The binder covered a patch made of an exposed strand, the loops around it, and an acidic stretch dotted with hydrophobic side chains. That surface belonged to TsaE, a tRNA threonylcarbamoyladenosine biosynthesis protein from Bacillaceae. Every structure here was computed, and every change in binding was a model's prediction rather than a measurement.

The target sequence was: MNKHQIKTETVEETTAMGEKLAALLQAGDVITLEGDLGAGKTTFTKGLAKGLGVERTVSSPTFTIIKEYMGRSLPFYHIDAYRLENSEEDIGLEEYIHGSGVTVIEWAQFIEEFLPIERLNIKINYIGEHQRELVFTSTSEHFELVINELLS

We started from this 65-residue minibinder: RAREFLREHFELDDAFVDEDGNEYDVFLLKSGVWIVFIEDEDGDITIQLVPKDSEEMRRILELAQ

Predicted starting complex, target first:
Amino acid sequence: MNKHQIKTETVEETTAMGEKLAALLQAGDVITLEGDLGAGKTTFTKGLAKGLGVERTVSSPTFTIIKEYMGRSLPFYHIDAYRLENSEEDIGLEEYIHGSGVTVIEWAQFIEEFLPIERLNIKINYIGEHQRELVFTSTSEHFELVINELLS
Amino acid sequence: RAREFLREHFELDDAFVDEDGNEYDVFLLKSGVWIVFIEDEDGDITIQLVPKDSEEMRRILELAQ
């Protein structure tokens, strides 16, 4: 497992990082996003969706678990597992996570049993008012190539 | 497929279309939590878990006319 990191100085740079990543993804890719509230997960996700060609505004309403968007060539699945912490209901998460779209998962620790081993984990840390540290980890050869290209 | 999965695994409580053309399926679980499936005119899908007796669920059910 290799660990890579980069710093962003502005909201625009954080958004651009998501957009750049989108160009490197392929069908079935799963990404987890971790960070404190307001750390930049939504900012990054908006960039990612834009890079995939999603034309509408990405949002995370309070009760939404899953949103599907149609990108230019790949579906984009946004999962927020916060409300699933103690849920026993099978609402069909496997169809998204093991499907042919690009999946971004927030609060993934609440659905760890569904997560593939081969995934890209991204943690967004505060450094300053608009400054962030993005930490990328994966055990997959595919994602190692993605990370290296993204950060080059 | 998400619509078919939910209809196969849960009992459909209501299905309707709002004034903007959004298609809703709502499922009331034994726990009292609602599963709300929404498909817009572009085919984008939203799935929500909405608490029993919440303001949000009351608003959603009012869209059913």

The binder's fourth strand paired with the target's backbone from Phe63 to Glu68, while its first helix lay over the target's Asp90 to Gly92. Each mutant was built on the running best and compared with it. Mutations were always in the binder, and the contact partners I name belong to the target.

## D44V

We began on the fourth strand, where Asp44 formed a salt bridge with the target's Arg56. Swapping in D44V was predicted to give a stronger binder, which became the running best. Valine lost the bridge but still packed against Arg56 and added Tyr69. A branched, nonpolar residue probably suited this strand, especially as the binder's Asp40 and Asp42 already served the arginine's charge.

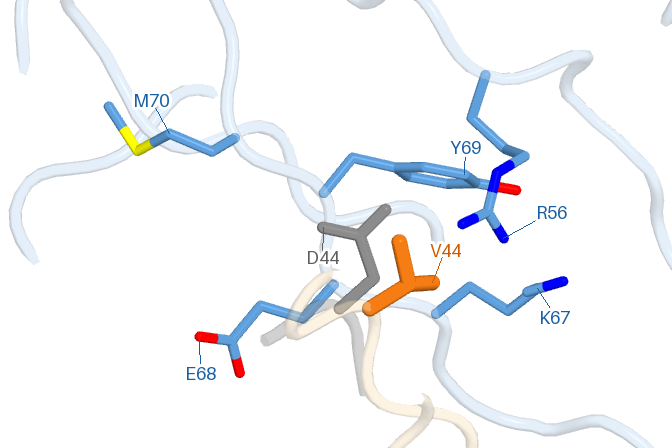
D44V is shown near Arg56 and Tyr69, with the old side chain gray, the new one orange and target residues blue. Each close-up shows one of several predicted models, with close polar atoms joined by dashes; the description keeps to bonds found in a majority of the models.

## A2I and H9R

On the first helix, Ala2 only grazed the target's Tyr96, and His9 had no lasting partner. Together, A2I and H9R amounted to a predicted improvement, and both were kept. Ile2 packed against Gly92 and Tyr96, while Arg9 hydrogen-bonded to the backbone of Asp90. Either the added nonpolar surface or the positive charge near an acidic loop could have helped.

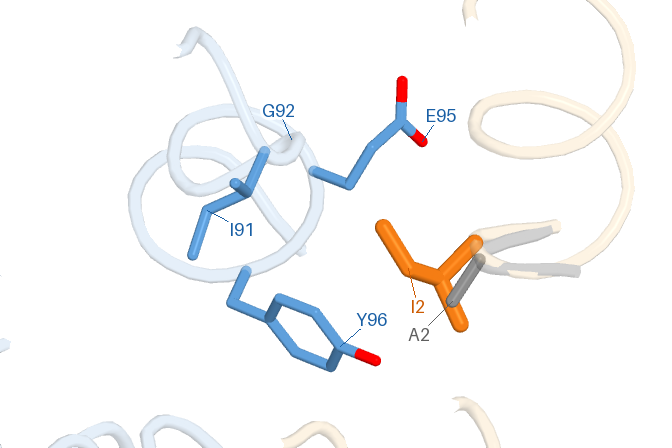
A2I is shown with the target's Gly92, Glu95 and Tyr96.

## F5Y

Phe5, on the same helix, rested on the target's Asp90, Ile91 and Gly92. F5Y brought no predicted change in binding, so phenylalanine stayed. Tyrosine hydrogen-bonded to Asp90 and packed against Ile91, Gly92 and Glu95. The new bond may only have repaid the cost of taking those polar groups out of water.

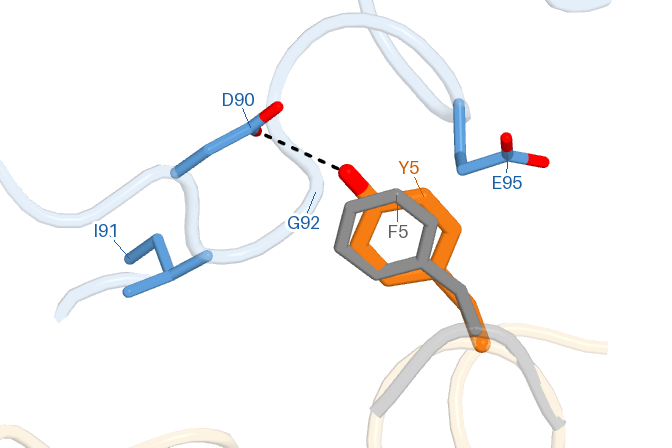
F5Y is shown with the target's Asp90, Ile91, Gly92 and Glu95.

## F5V and R9E

Here F5V shrank that same ring, and R9E reversed the charge of the arginine bonded to the target's Asp90. Versus the running best, this mutant was predicted to be the weaker binder. Val5 touched only Glu95, and Glu9 found no partner. Lost coverage and repulsion from the acidic loop were both plausible causes.

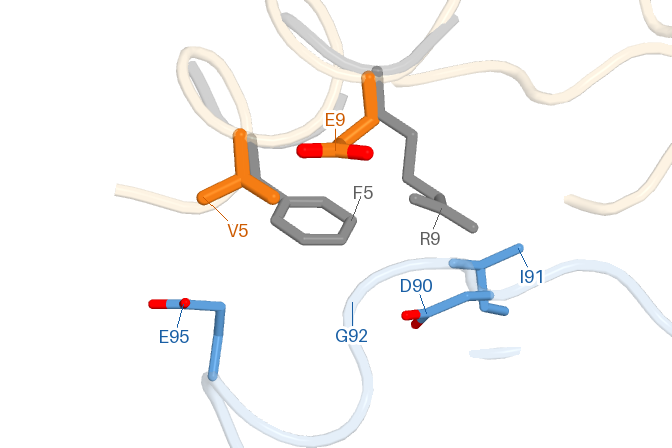
F5V and R9E are shown with the target's Asp90, Ile91, Gly92 and Glu95.

## F10H

Just past the helix, Phe10 leaned on the target's Asp90. The predicted affinity of F10H improved on the running best, and we carried it forward. Histidine hydrogen-bonded to the backbone of Asp90, as Arg9 gave up its own bond there, and the binder's Leu6 settled against Ile91. A polar ring probably suited this acidic spot better.

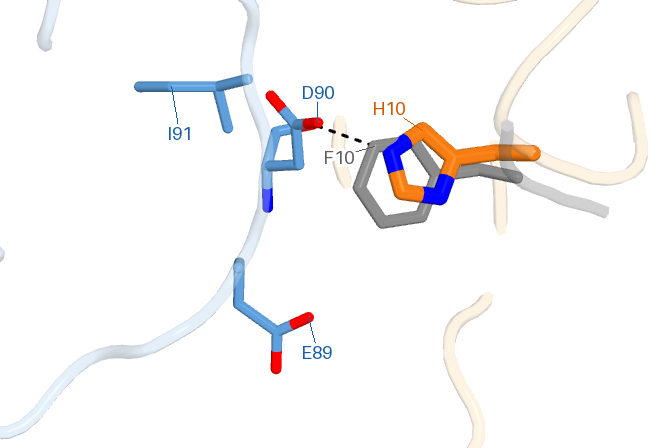
F10H is shown with the target's Glu89, Asp90 and Ile91.

## F37Y

Phe37, on the binder's third strand, made no regular contact with the target. With F37Y, the binder was expected to rank alongside the running best, which stayed in place. Tyrosine made no contact either, so its hydroxyl presumably had nothing to offer the interface.

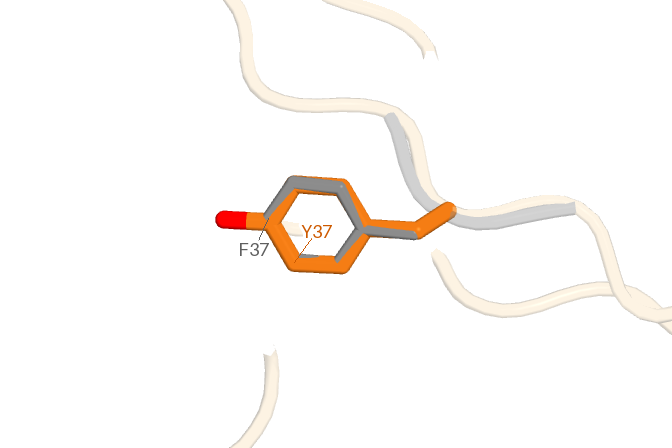
F37Y is shown, with no target residue close enough to draw.

## F5R

By now Phe5 lay against the target's Asp90, Gly92 and Glu95. Swapping in F5R left an equally good binder by prediction, and it was not adopted. Arginine still covered Gly92 and formed salt bridges with Glu94 and Glu95. Exposed salt bridges often add little, and these may simply have offset the lost ring.

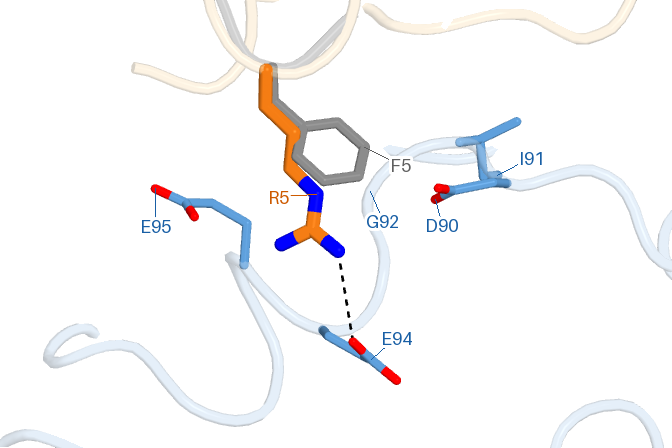
F5R is shown with the target's Asp90, Gly92, Glu94 and Glu95.

## P51M

In the loop after the fourth strand, Pro51 sat against the target's Phe63. P51M proved a large predicted setback. Methionine did not hold that contact, and the binder's Ile47, Gln48 and Leu49 each lost one too. Proline's rigid ring probably both cradled Phe63 and steadied the end of the strand.

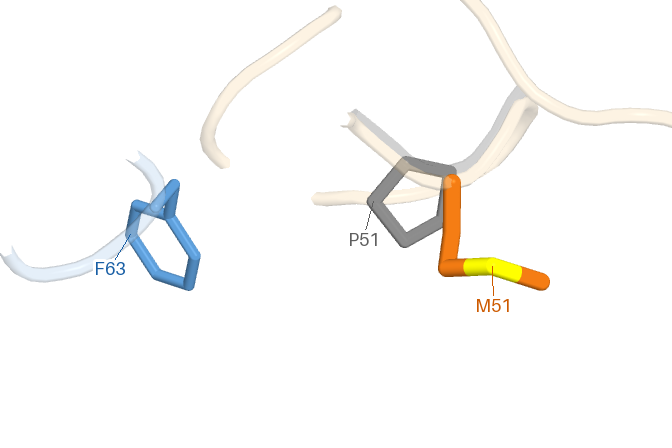
P51M is shown with the target's Phe63.

## F5Y, T46D and A64G

This mutant combined F5Y, over the target's acidic stretch, with T46D and A64G. Thr46 touched the target's Thr64 and Lys67, while the binder's Ala64, on its second helix, had no partner. The model predicted a better binder, and all three mutations were kept.

Tyr5 hydrogen-bonded to Asp90, Asp46 replaced the binder's Gln48 in bonding to Thr64, and Gly64 made no contact. A negative charge near Lys67 may have helped. F5Y alone had been neutral on an earlier background, but the credit could not be assigned.

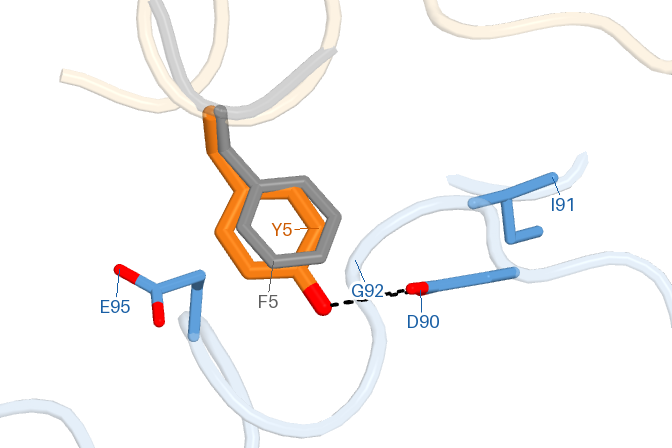
F5Y is shown with the target's Asp90, Ile91, Gly92 and Glu95.

## D40Q and I47W

Asp40 formed a salt bridge with the target's Arg56, and Ile47, midway along the paired strand, packed against Ile66 and Tyr96. Versus the running best, the mutant with D40Q and I47W was predicted to be much weaker. Gln40 reduced the bridge to a hydrogen bond. Trp47 kept the backbone pairing but traded Tyr96 for Ile91, which the binder's Leu6 stopped touching. Crowding, the missing charge or both may have been responsible.

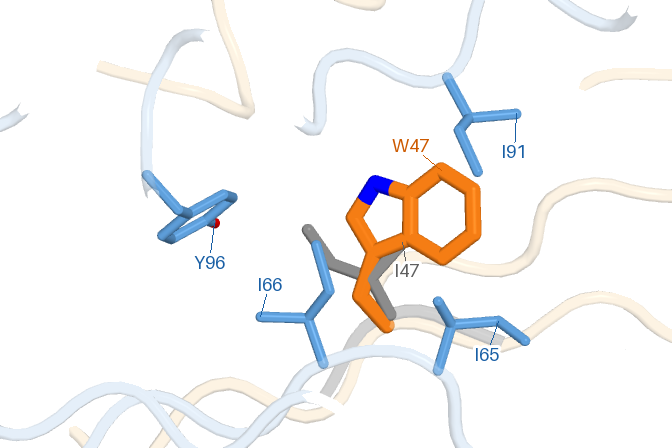
I47W is shown with the target's Ile65, Ile66, Ile91 and Tyr96.

## L6Q

Leu6 reached from the first helix to the target's Ile91. With L6Q, predicted affinity declined sharply from the running best. Glutamine hydrogen-bonded to the backbone of Ile91 in place of the packing, and the binder's Ile2 lost Glu95. A polar amide was apparently a poor substitute for hydrophobic contact here.

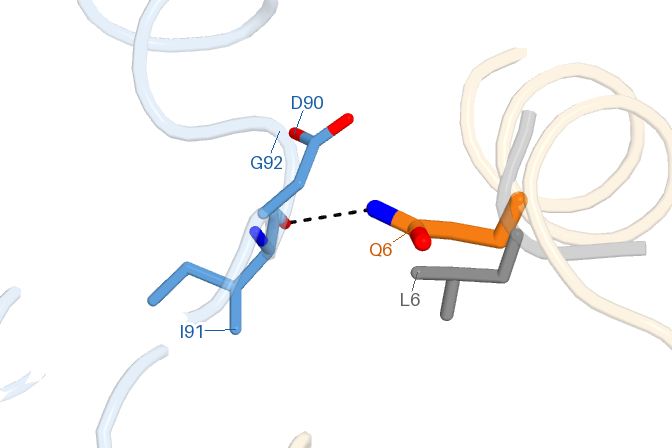
L6Q is shown with the target's Asp90, Ile91 and Gly92.

## R9H, D14Q and V44F

Arg9 now just brushed the target's Asp90, Asp14 on the first strand had no partner, and Val44 met Arg56 and Tyr69. With R9H, D14Q and V44F, the binder was expected to rank below the running best. His9 and Gln14 left the contacts as they were, and Phe44 added Lys67, so the contacts did not explain the decline.

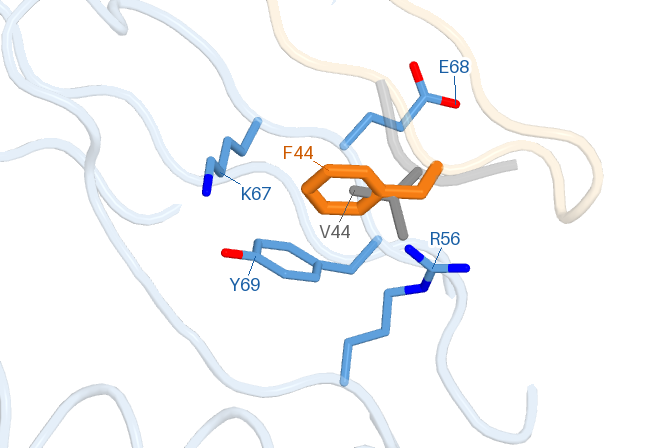
V44F is shown with the target's Arg56, Lys67, Glu68 and Tyr69.

## R1L and D46Q

At the binder's tip, Arg1 formed a salt bridge with the target's Glu95, while Asp46 bonded to Thr64 beside Lys67. Swapping in R1L and D46Q left a weaker binder in the prediction. Leu1 scarcely reached Glu95. Gln46 kept aspartate's contacts, though the binder's Ile47 lost Tyr96. Each mutation removed a charge near an opposite one, so either could have mattered.

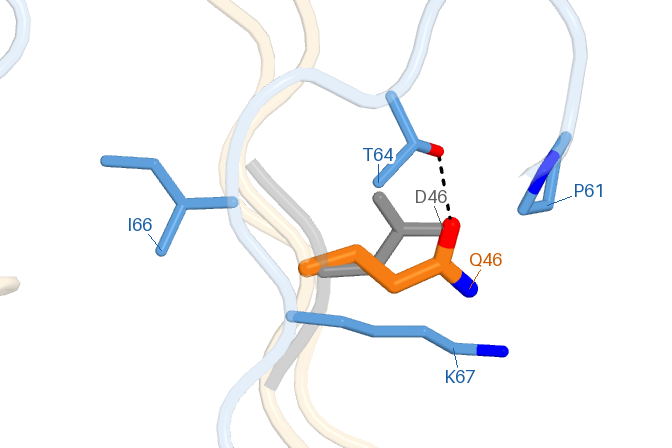
D46Q is shown with the target's Thr64, Ile66 and Lys67.

## I45A

Ile45 met the target's Glu68 through both a backbone hydrogen bond and side-chain packing. I45A was a predicted setback. Alanine kept the bond but lost the packing, suggesting that the side chain mattered too. Alanine also favors strands less than isoleucine does.

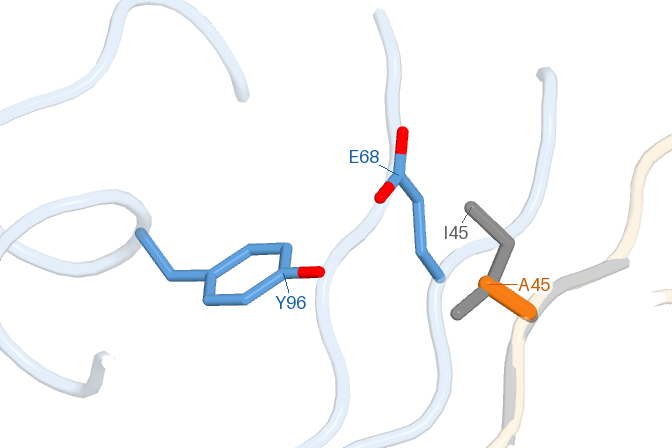
I45A is shown with the target's Glu68 and Tyr96.

## R9L, L29F and L49I

Arg9 lay at the fringe of the target's Asp90, and Leu29, on the second strand, touched Glu89. Leu49 paired with the backbone of Phe63 and packed against Ile65, Glu89 and Ile91. R9L, L29F and L49I together gave a worse predicted binder. Leu9 packed on Asp90 as the binder's His10 stopped doing so, Phe29 kept Glu89, and Ile49 lost it. Altered shape or lost charge might have contributed.

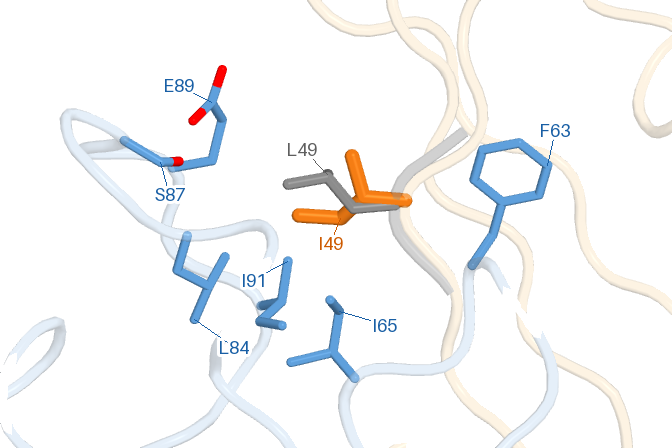
L49I is shown with the target's Phe63, Ile65, Glu89 and Ile91.

## L6G, L49I and E56M

Leu6 and Leu49 shared the target's Ile91, and the binder's Glu56, on its second helix, touched Phe63. Versus the running best, the mutant with L6G, L49I and E56M was predicted to be far weaker. Gly6 lost its contact, Ile49 again lost Glu89, and Met56 kept Phe63. Given L6Q, losing Leu6 was my main suspect, although it was not isolated here.

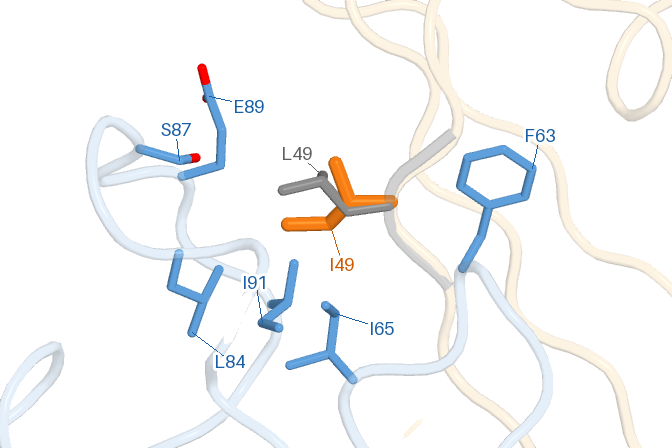
L49I is shown near the target's Phe63, Ile65, Glu89 and Ile91.

## Y5N and L49F

Tyr5 spanned the target's Asp90, Gly92 and Glu95, while Leu49 nestled among Ile65, Glu89 and Ile91. With Y5N and L49F, predicted affinity fell steeply from the running best. Asn5 held only Glu95. Phe49 reached further, to Leu84 and Ser87, but the binder's Ile2 and Leu6 lost contacts. Either the smaller residue or the bulkier one may have unseated the first helix.

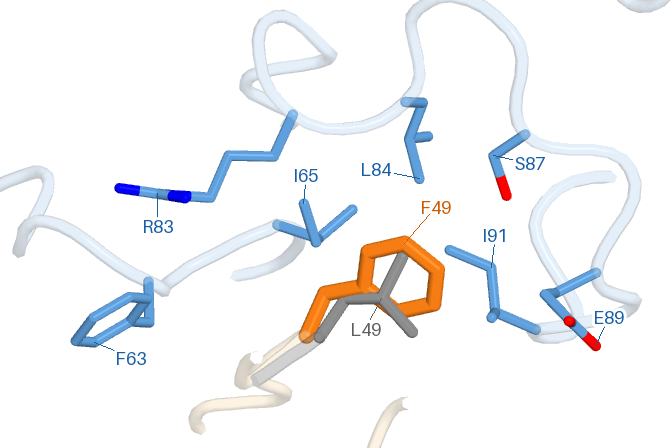
L49F is shown with the target's Ile65, Leu84, Ser87, Glu89 and Ile91.

## The design we ended with

The overall best carried A2I, F5Y, H9R, F10H, D44V, T46D and A64G. It had a confidently modelled interface and was predicted to bind far better than the start.

Its sequence was: RIREYLRERHELDDAFVDEDGNEYDVFLLKSGVWIVFIEDEDGVIDIQLVPKDSEEMRRILELGQ

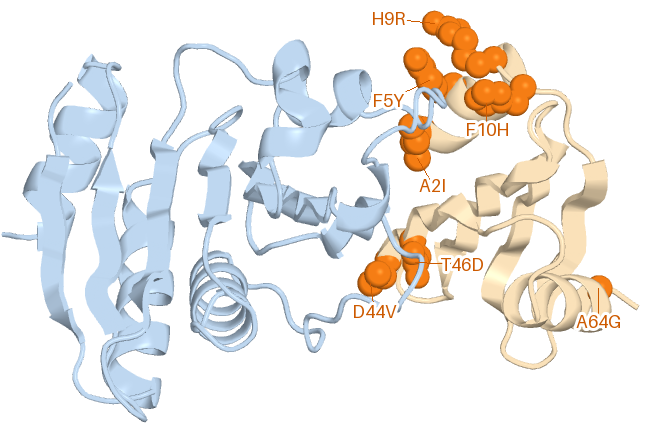
The final complex is shown with the target pale blue, the binder pale orange, and side chains that differ from the start as orange spheres.

So what did this target want? The predictions favored a paired strand with the binder's Val44, Ile45, Ile47 and Leu49 supplying medium-sized hydrophobic side chains, followed by Pro51 against the target's Phe63. On the first helix, they favored Leu6 against the target's Ile91 and a large residue at position 5, where phenylalanine, tyrosine and arginine all served. Just beyond it, they preferred histidine to phenylalanine at position 10, beside the target's Asp90.

Less certainly, because the mutations came in groups, they favored isoleucine at binder position 2, arginines at 1 and 9 near the acidic stretch, and aspartates at 40 and 46 near the target's Arg56 and Lys67.

The clearest things to avoid were a polar residue at binder position 6, the loss of Pro51, and trimming Ile45. Mutants with aromatics at 44, 47 or 49, or small residues at 5, also fared worse in the predictions, though always alongside other changes.